# Nanobody substitutions against a Mogibacterium flavodoxin domain-containing protein

Target sequence: MSHMRNPNRQAAKRRATQSENSDTILIYNSSNGATEKYAEWIAEALDCDVMKYSRAKLGYASMYKNIIFGSWIRGGEITRFNMLRANLSNFGIDNNNLIVFATGVIEPTDEYRTFVKGLNGCKQLPDDCFYMLPGKYNSKDCKSADKIALKAMGEKIFVPVHDDQVQDAKERFENGYDGIDHEAILPILEKVREFRGA

Starting nanobody: QLQLVESGGGLVQPGGSLRLSCEASGFIFEFRAMGWYRQAPGKQRELVAYISVGGTTNYADSVKGRFTISRDNAKNTVYLQMNSLRPEDTAIYYCAKISLGRRGGGYDYWGKGTPVTVSS

The predicted pose of the binder on its target:
Amino acid sequence: MSHMRNPNRQAAKRRATQSENSDTILIYNSSNGATEKYAEWIAEALDCDVMKYSRAKLGYASMYKNIIFGSWIRGGEITRFNMLRANLSNFGIDNNNLIVFATGVIEPTDEYRTFVKGLNGCKQLPDDCFYMLPGKYNSKDCKSADKIALKAMGEKIFVPVHDDQVQDAKERFENGYDGIDHEAILPILEKVREFRGA
Amino acid sequence: QLQLVESGGGLVQPGGSLRLSCEASGFIFEFRAMGWYRQAPGKQRELVAYISVGGTTNYADSVKGRFTISRDNAKNTVYLQMNSLRPEDTAIYYCAKISLGRRGGGYDYWGKGTPVTVSS
């Protein structure tokens, strides 16, 4: 087989002893860039493969031991997650390691976290494989669906939130919000490294 | 086998343009961030530009506004369009699969590079 030709001698030695395919893929869905920023940070730190969500390409997940899925929350639902969740066996990944992270503007309490985890079919996922990360919101992007979700939250319809969470969410939707926090990825990195035997 | 094959270098006058290409194989190209490094004689290798999986680009300050990185996932190819070239851009240019999570060893994946000379 042909050898890699690199001018860096250290790189050539490591190439000879390592698989070229990652054991980990990060699949992400992003609208305003918050989830994408986290995905880029995680993937750089883990040196893993990255795929923007594509329904047609979800089958690639079967090539990987570790799967990280990241997306954003609306009304408690993690957008685009339902296809992967509903079809783990069909993709051949029901025994693979799965980590889920969700970006949002509602500050998670234990009650809200349990609600989101349950709503998205993640009750059996270990707590250290499910993460709610602070996202961002541009008030100029406010849509009718956002207003409906905020009204339902204020009326406590189907969402277990406290009054201060509702007030904070209102302010964030009206004024914008950028809570993106690089440190928030650290537990995800630790968990993947644990899966890799580190 | 992972391979990165650079091409498109050459001799060019100051103010001129060149387009570098790098064809990749041995990994799923569209799932990895890609970059261009350069190394002038007696200098350390430096990152010139990179492009993420999502298409976000970053550039060294010395080349901002003059160089553009792009990728064509169907052709497993990353490009560097270099405009307004200066003698200071003279170097061997290497494309790379970005591997920053590992200490800059192991998989700094470039071949022999493509030389660029900017000279009157």

All structures and outcomes here are computed, not measured. Numbering runs sequentially along each chain, and residues belong to the binder unless marked as the target's.

In CDR1, Phe31 lies against target Ile25, Asp49, Val50, Met51 and Tyr60, sharing a backbone hydrogen bond with that valine. Ile28 meets target Met63, Glu30 pairs with target Lys57, and Arg32 forms salt bridges with target Asp47 and Asp49. In CDR2, Ser52 hydrogen-bonds to target Glu40 and Val53 touches target Val50. In CDR3, Ser99 hydrogen-bonds to target Asp47 and Leu100 rests on target Glu44.

## 1. Lys97 to Tyr, Leu100 to Arg, Tyr107 to Gln

In this model, these substitutions appear to weaken binding relative to the start. The design cannot be placed reliably. Only Leu100 had a stable partner, target Glu44, but any of the changes could be responsible.

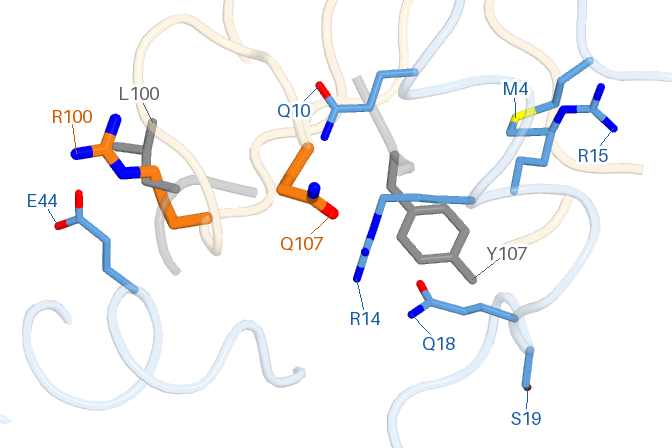
Tyr107 to Gln and Leu100 to Arg overlaid on the earlier pose (old side chains gray, new orange), near target Arg14, Arg15 and Glu44 (blue). In every panel, a dashed line is a polar contact in that particular model; some don't hold up in repeat predictions, and the text doesn't count them.

## 2. Gly101 to Thr, Arg102 to Asp, Gly106 to Glu

One would expect this design to bind more weakly than the running best, still the start. No dependable pose emerges. Gly101 and Arg102 had grazed target Glu44 and Asp47 respectively, so an aspartate at 102 may be repelled.

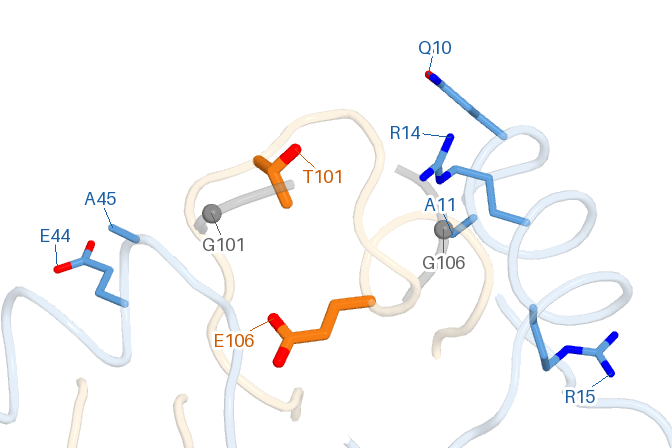
Gly106 to Glu and Gly101 to Thr on the earlier pose, near target Arg14, Arg15 and Glu44.

## 3. Gly54 to Phe, Gly101 to Thr, Tyr107 to Met

Predicted affinity improves greatly, making this the running best. Where Gly54 only skimmed the surface, Phe54 covers target Tyr28, Glu36, Ala39, Glu40, Ala43 and Val50, plausibly burying nonpolar surface between helix and strand. Thr101 reaches target Leu46, while position 107 remains without a stable partner. The binder shifts, and Arg32 loses its packing against target Asp47 and Cys48 but keeps its salt bridges.

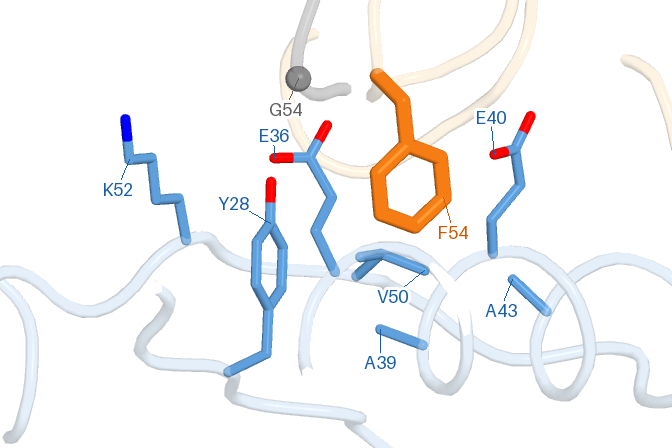
Gly54 to Phe among target Tyr28, Ala39, Ala43 and Val50.

## 4. Phe31 to Leu, Arg32 to Asp, Tyr109 to Pro

Against the running best, modelled binding is judged far worse, with no reliable placement. Asp32 would face the target aspartates that arginine paired with, and Leu31 may underfill the ring's site. Tyr109 had only brushed the target. The individual effects cannot be separated.

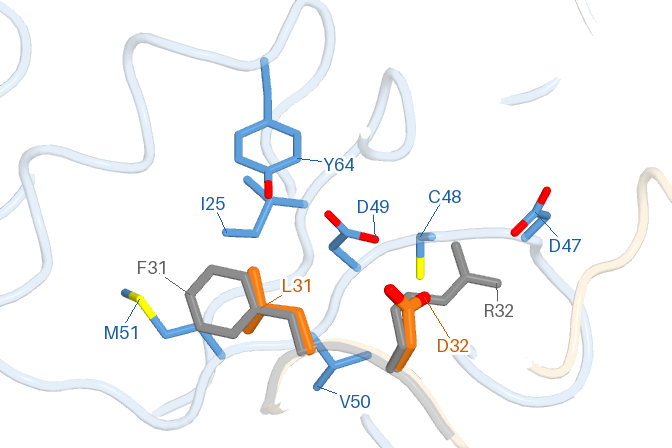
Phe31 to Leu and Arg32 to Asp on the earlier pose, near target Ile25, Asp47 and Asp49.

## 5. Phe54 to Gly

In this model, the reversion appears to leave a weaker binder. Glycine merely skims target Tyr28 and Glu36. As the pose moves, Ser52 gains a hydrogen bond to target Glu40, but Ile28 leaves target Tyr60 and Met63. This lone substitution shows that Phe54 contributes to the gain in design 3.

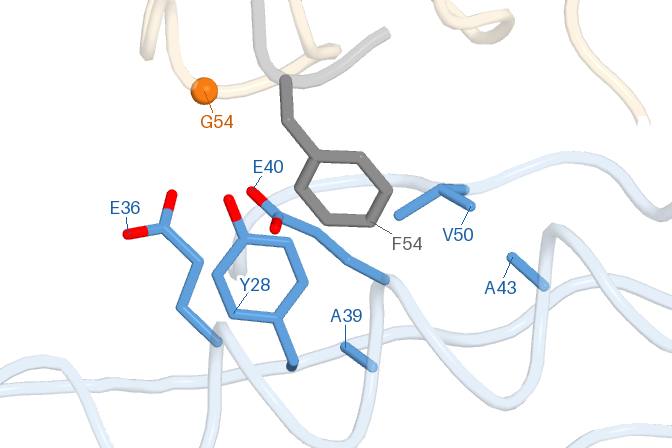
Phe54 to Gly beside target Tyr28, Glu36 and Glu40.

## 6. Arg32 to Asn

One would expect far weaker binding than for the running best. The design finds no trustworthy pose, probably because short, neutral asparagine cannot replace the salt bridges to target Asp47 and Asp49.

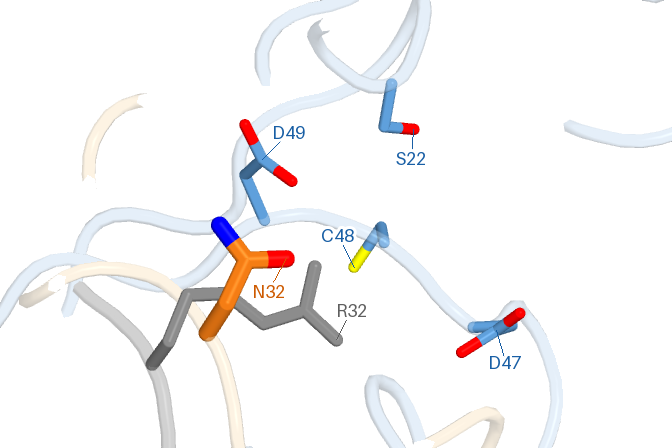
Arg32 to Asn near target Asp47 and Asp49.

## 7. Ser99 to Asn

Computed affinity improves, and this becomes the running best. Ser99 had come to touch target Asp47 only lightly. In an adjusted pose, Asn99 sits against it, suggesting that the longer polar side chain spans the gap better.

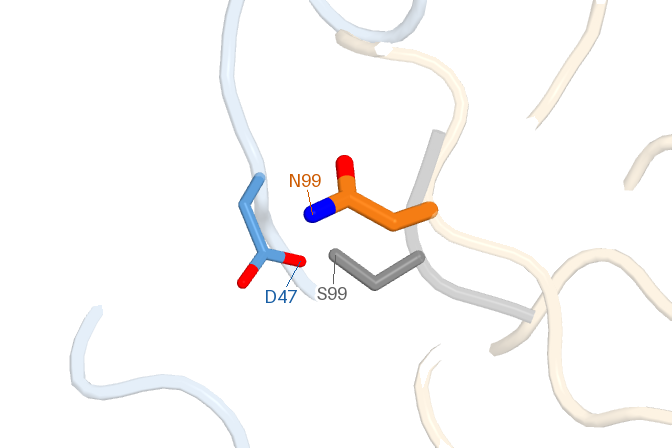
Ser99 to Asn beside target Asp47.

## 8. Arg32 to Lys, Val53 to Pro, Gly106 to Glu

Predicted binding is judged about equivalent, so the running best stays. Lys32 keeps the salt bridge to target Asp49 but not Asp47, Pro53 still meets target Val50, and Glu106 has no stable partner. The shifted pose also drops Lys97's hydrogen bond to target Glu20 and Asn99's packing against target Asp47. The contacts do not explain why these losses are tolerated.

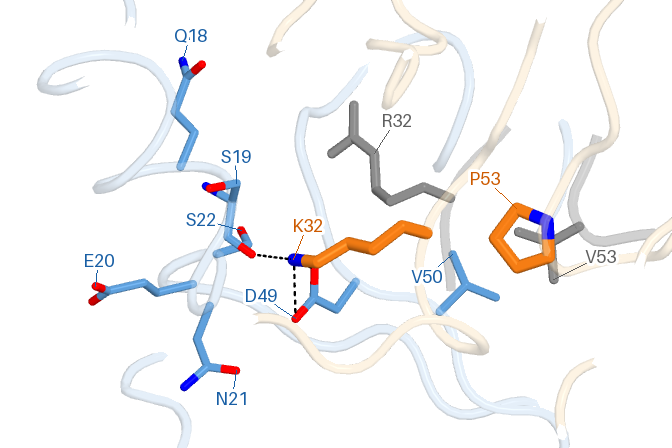
Arg32 to Lys and Val53 to Pro near target Asp49 and Val50.

## 9. Ile28 to Phe, Lys97 to Asn, Asp108 to His

In this model, the binder appears much worse at binding. Phe28 keeps target Tyr60 and Met63 and adds target Tyr64, while His108 removes a negative charge near target Asp47. However, Asn97 loses the bond to target Glu20, and Phe54 slips off target Ala43 as the pose changes. These losses may outweigh the extra aromatic contact.

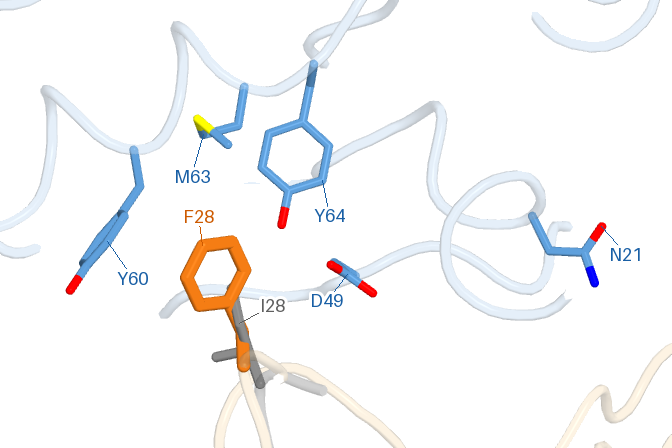
Ile28 to Phe beside target Tyr60, Met63 and Tyr64.

## 10. Glu30 to Trp, Phe31 to Met, Phe54 to Gln

One would expect this design to bind far more weakly, and its placement is uncertain. It gives up the salt bridge to target Lys57 together with both well-packed rings, probably too much support to lose at once.

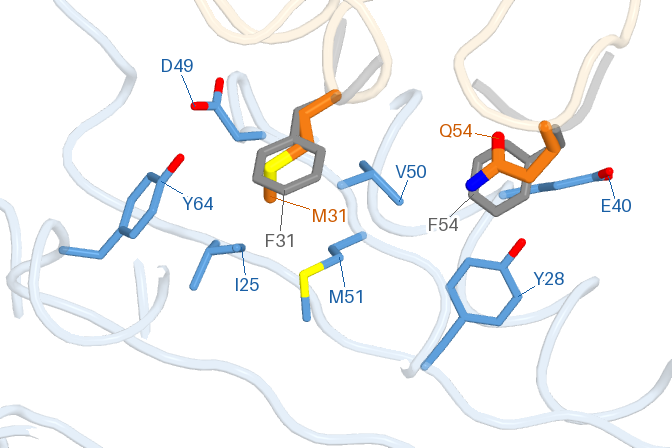
Phe31 to Met and Phe54 to Gln on the earlier pose, near target Ile25, Tyr28 and Val50.

## 11. Lys97 to Gln

Predicted affinity declines. Glutamine loses the hydrogen bond to the backbone of target Glu20. Asp108 no longer lies close to target Asp47, but any relief seems too small to replace lysine's bond or charge.

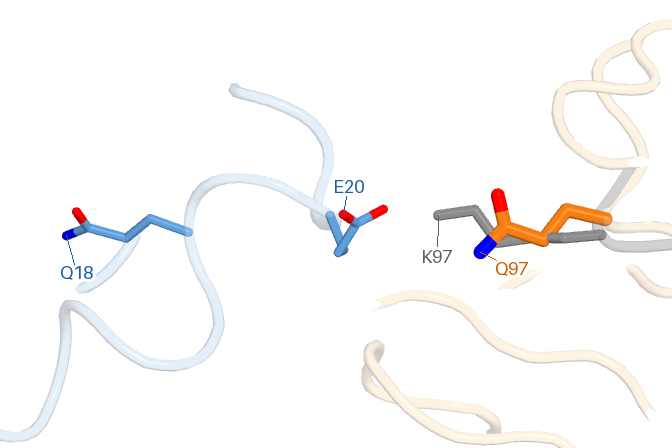
Lys97 to Gln near target Gln18 and Glu20.

## 12. Phe31 to Trp, Phe54 to Trp, Asp108 to Asn

Against the running best, computed binding is judged far worse, and no convincing pose results. Asn108 removes a charge near target Asp47, which seems unlikely to hurt. More plausibly, tryptophan is too bulky for one or both phenylalanine sites.

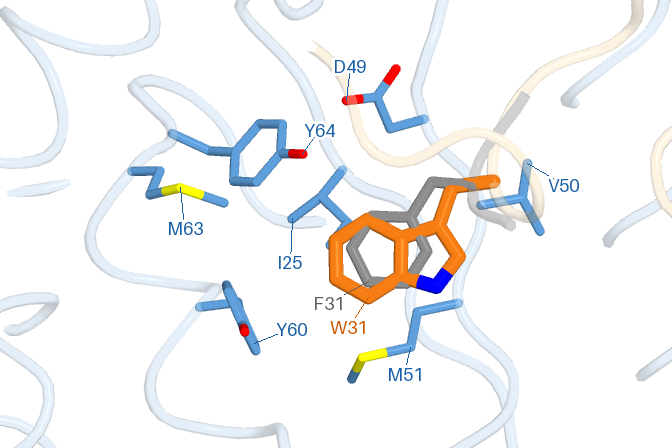
Phe31 to Trp near target Ile25, Met51 and Tyr60.

## 13. Gly106 to Glu, Asp108 to Ser, Tyr109 to Asp

In this model, these substitutions appear to strengthen binding, and all join the running best. None of the new residues holds a lasting target contact. Ser108 may help by ending repulsion between Asp108 and target Asp47, but its share is not isolated.

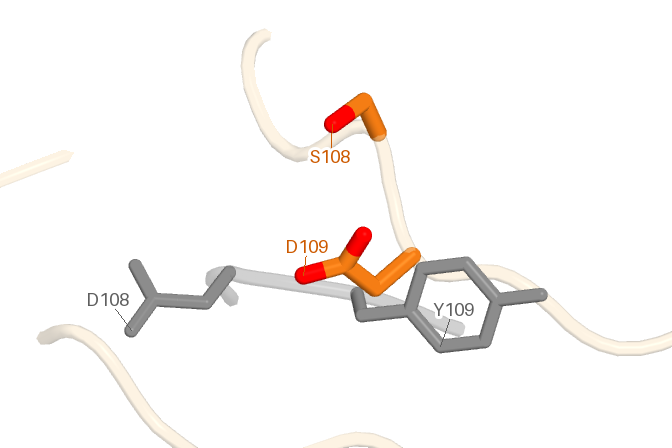
Asp108 to Ser and Tyr109 to Asp, with the old binder overlaid on the new pose and no target residue close enough to draw.

## 14. Val53 to Ala, Asn99 to Ser, Thr101 to Gly

One would expect much weaker binding than for the running best. Ala53 still touches target Val50. Ser99 keeps a hydrogen bond to target Asp47 without asparagine's packing, and Gly101 gives up threonine's hold on target Ala45 and Leu46. A new bond from Arg32 to the backbone of target Asp47 apparently cannot compensate.

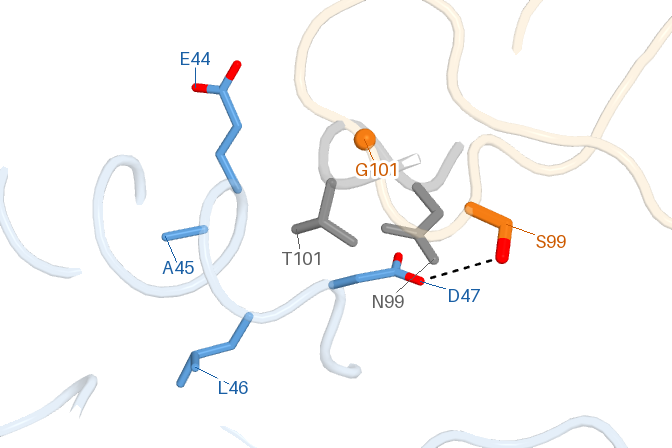
Thr101 to Gly and Asn99 to Ser beside target Ala45, Leu46 and Asp47.

## 15. Arg32 to Tyr, Tyr50 to Thr, Thr101 to Lys

Modelled affinity falls sharply, and the pose is unresolved. Losing the charge at 32 is a likely cause, as in design 6. Lysine may also fit poorly against target Ala45 and Leu46, whereas Tyr50 had only grazed target Glu44.

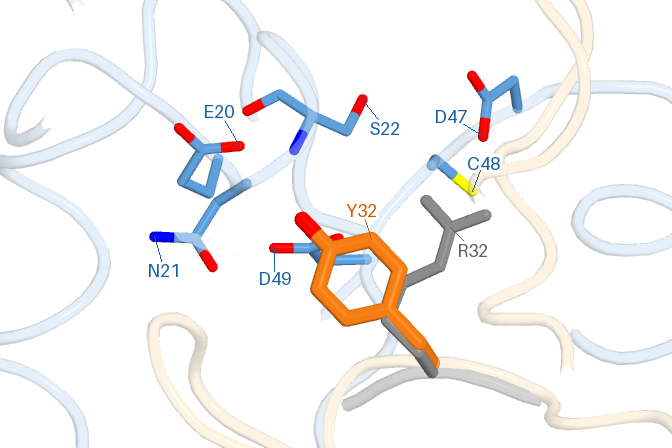
Arg32 to Tyr on the earlier pose, near target Asp47 and Asp49.

## 16. Arg32 to Lys, Asn99 to Ser, Thr101 to Gly

Predicted binding is judged far worse. Lys32 bridges only to target Asp49, Ser99 touches target Asp47 without a hydrogen bond, and Gly101 just skims target Ala45 and Leu46. Since design 8 tolerates Lys32, suspicion falls on the reversions shared with design 14.

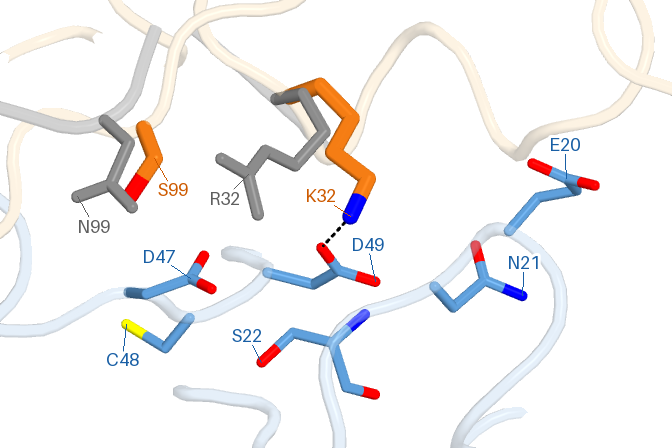
Arg32 to Lys and Asn99 to Ser near target Asp47 and Asp49.

## The best design

Design 13 is best overall and is predicted to bind far better than the start, in a confidently modelled pose. It carries Gly54 to Phe, Ser99 to Asn, Gly101 to Thr, Gly106 to Glu, Tyr107 to Met, Asp108 to Ser and Tyr109 to Asp.

Final sequence: QLQLVESGGGLVQPGGSLRLSCEASGFIFEFRAMGWYRQAPGKQRELVAYISVFGTTNYADSVKGRFTISRDNAKNTVYLQMNSLRPEDTAIYYCAKINLTRRGGEMSDWGKGTPVTVSS

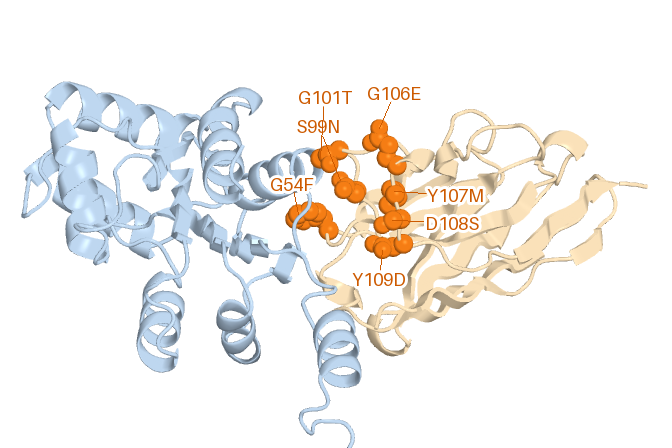
The final complex, with the target pale blue, the binder pale orange and substituted side chains as orange spheres.

## What this target wants

The predictions favor phenylalanine at 31 and 54, covering largely nonpolar patches around target Val50, with the most direct evidence at 54. They favor a positive side chain at 32 facing target Asp47 and Asp49: arginine reaches both, and lysine is tolerated in one combination. Ile28 against target Tyr60 and Met63, and Glu30 paired with target Lys57, add to the CDR1 interface.

In CDR3, they favor Lys97 bonding to the backbone of target Glu20, with the modest polar side chains of Asn99 and Thr101 fitted along target Ala45 to Asp47.

They disfavor losing the positive charge at 32 or 97, emptying the site at 54, and shrinking 99 and 101 together. On the less certain evidence of combined substitutions, they also disfavor enlarging both rings to tryptophan and placing an acidic side chain near target Asp47.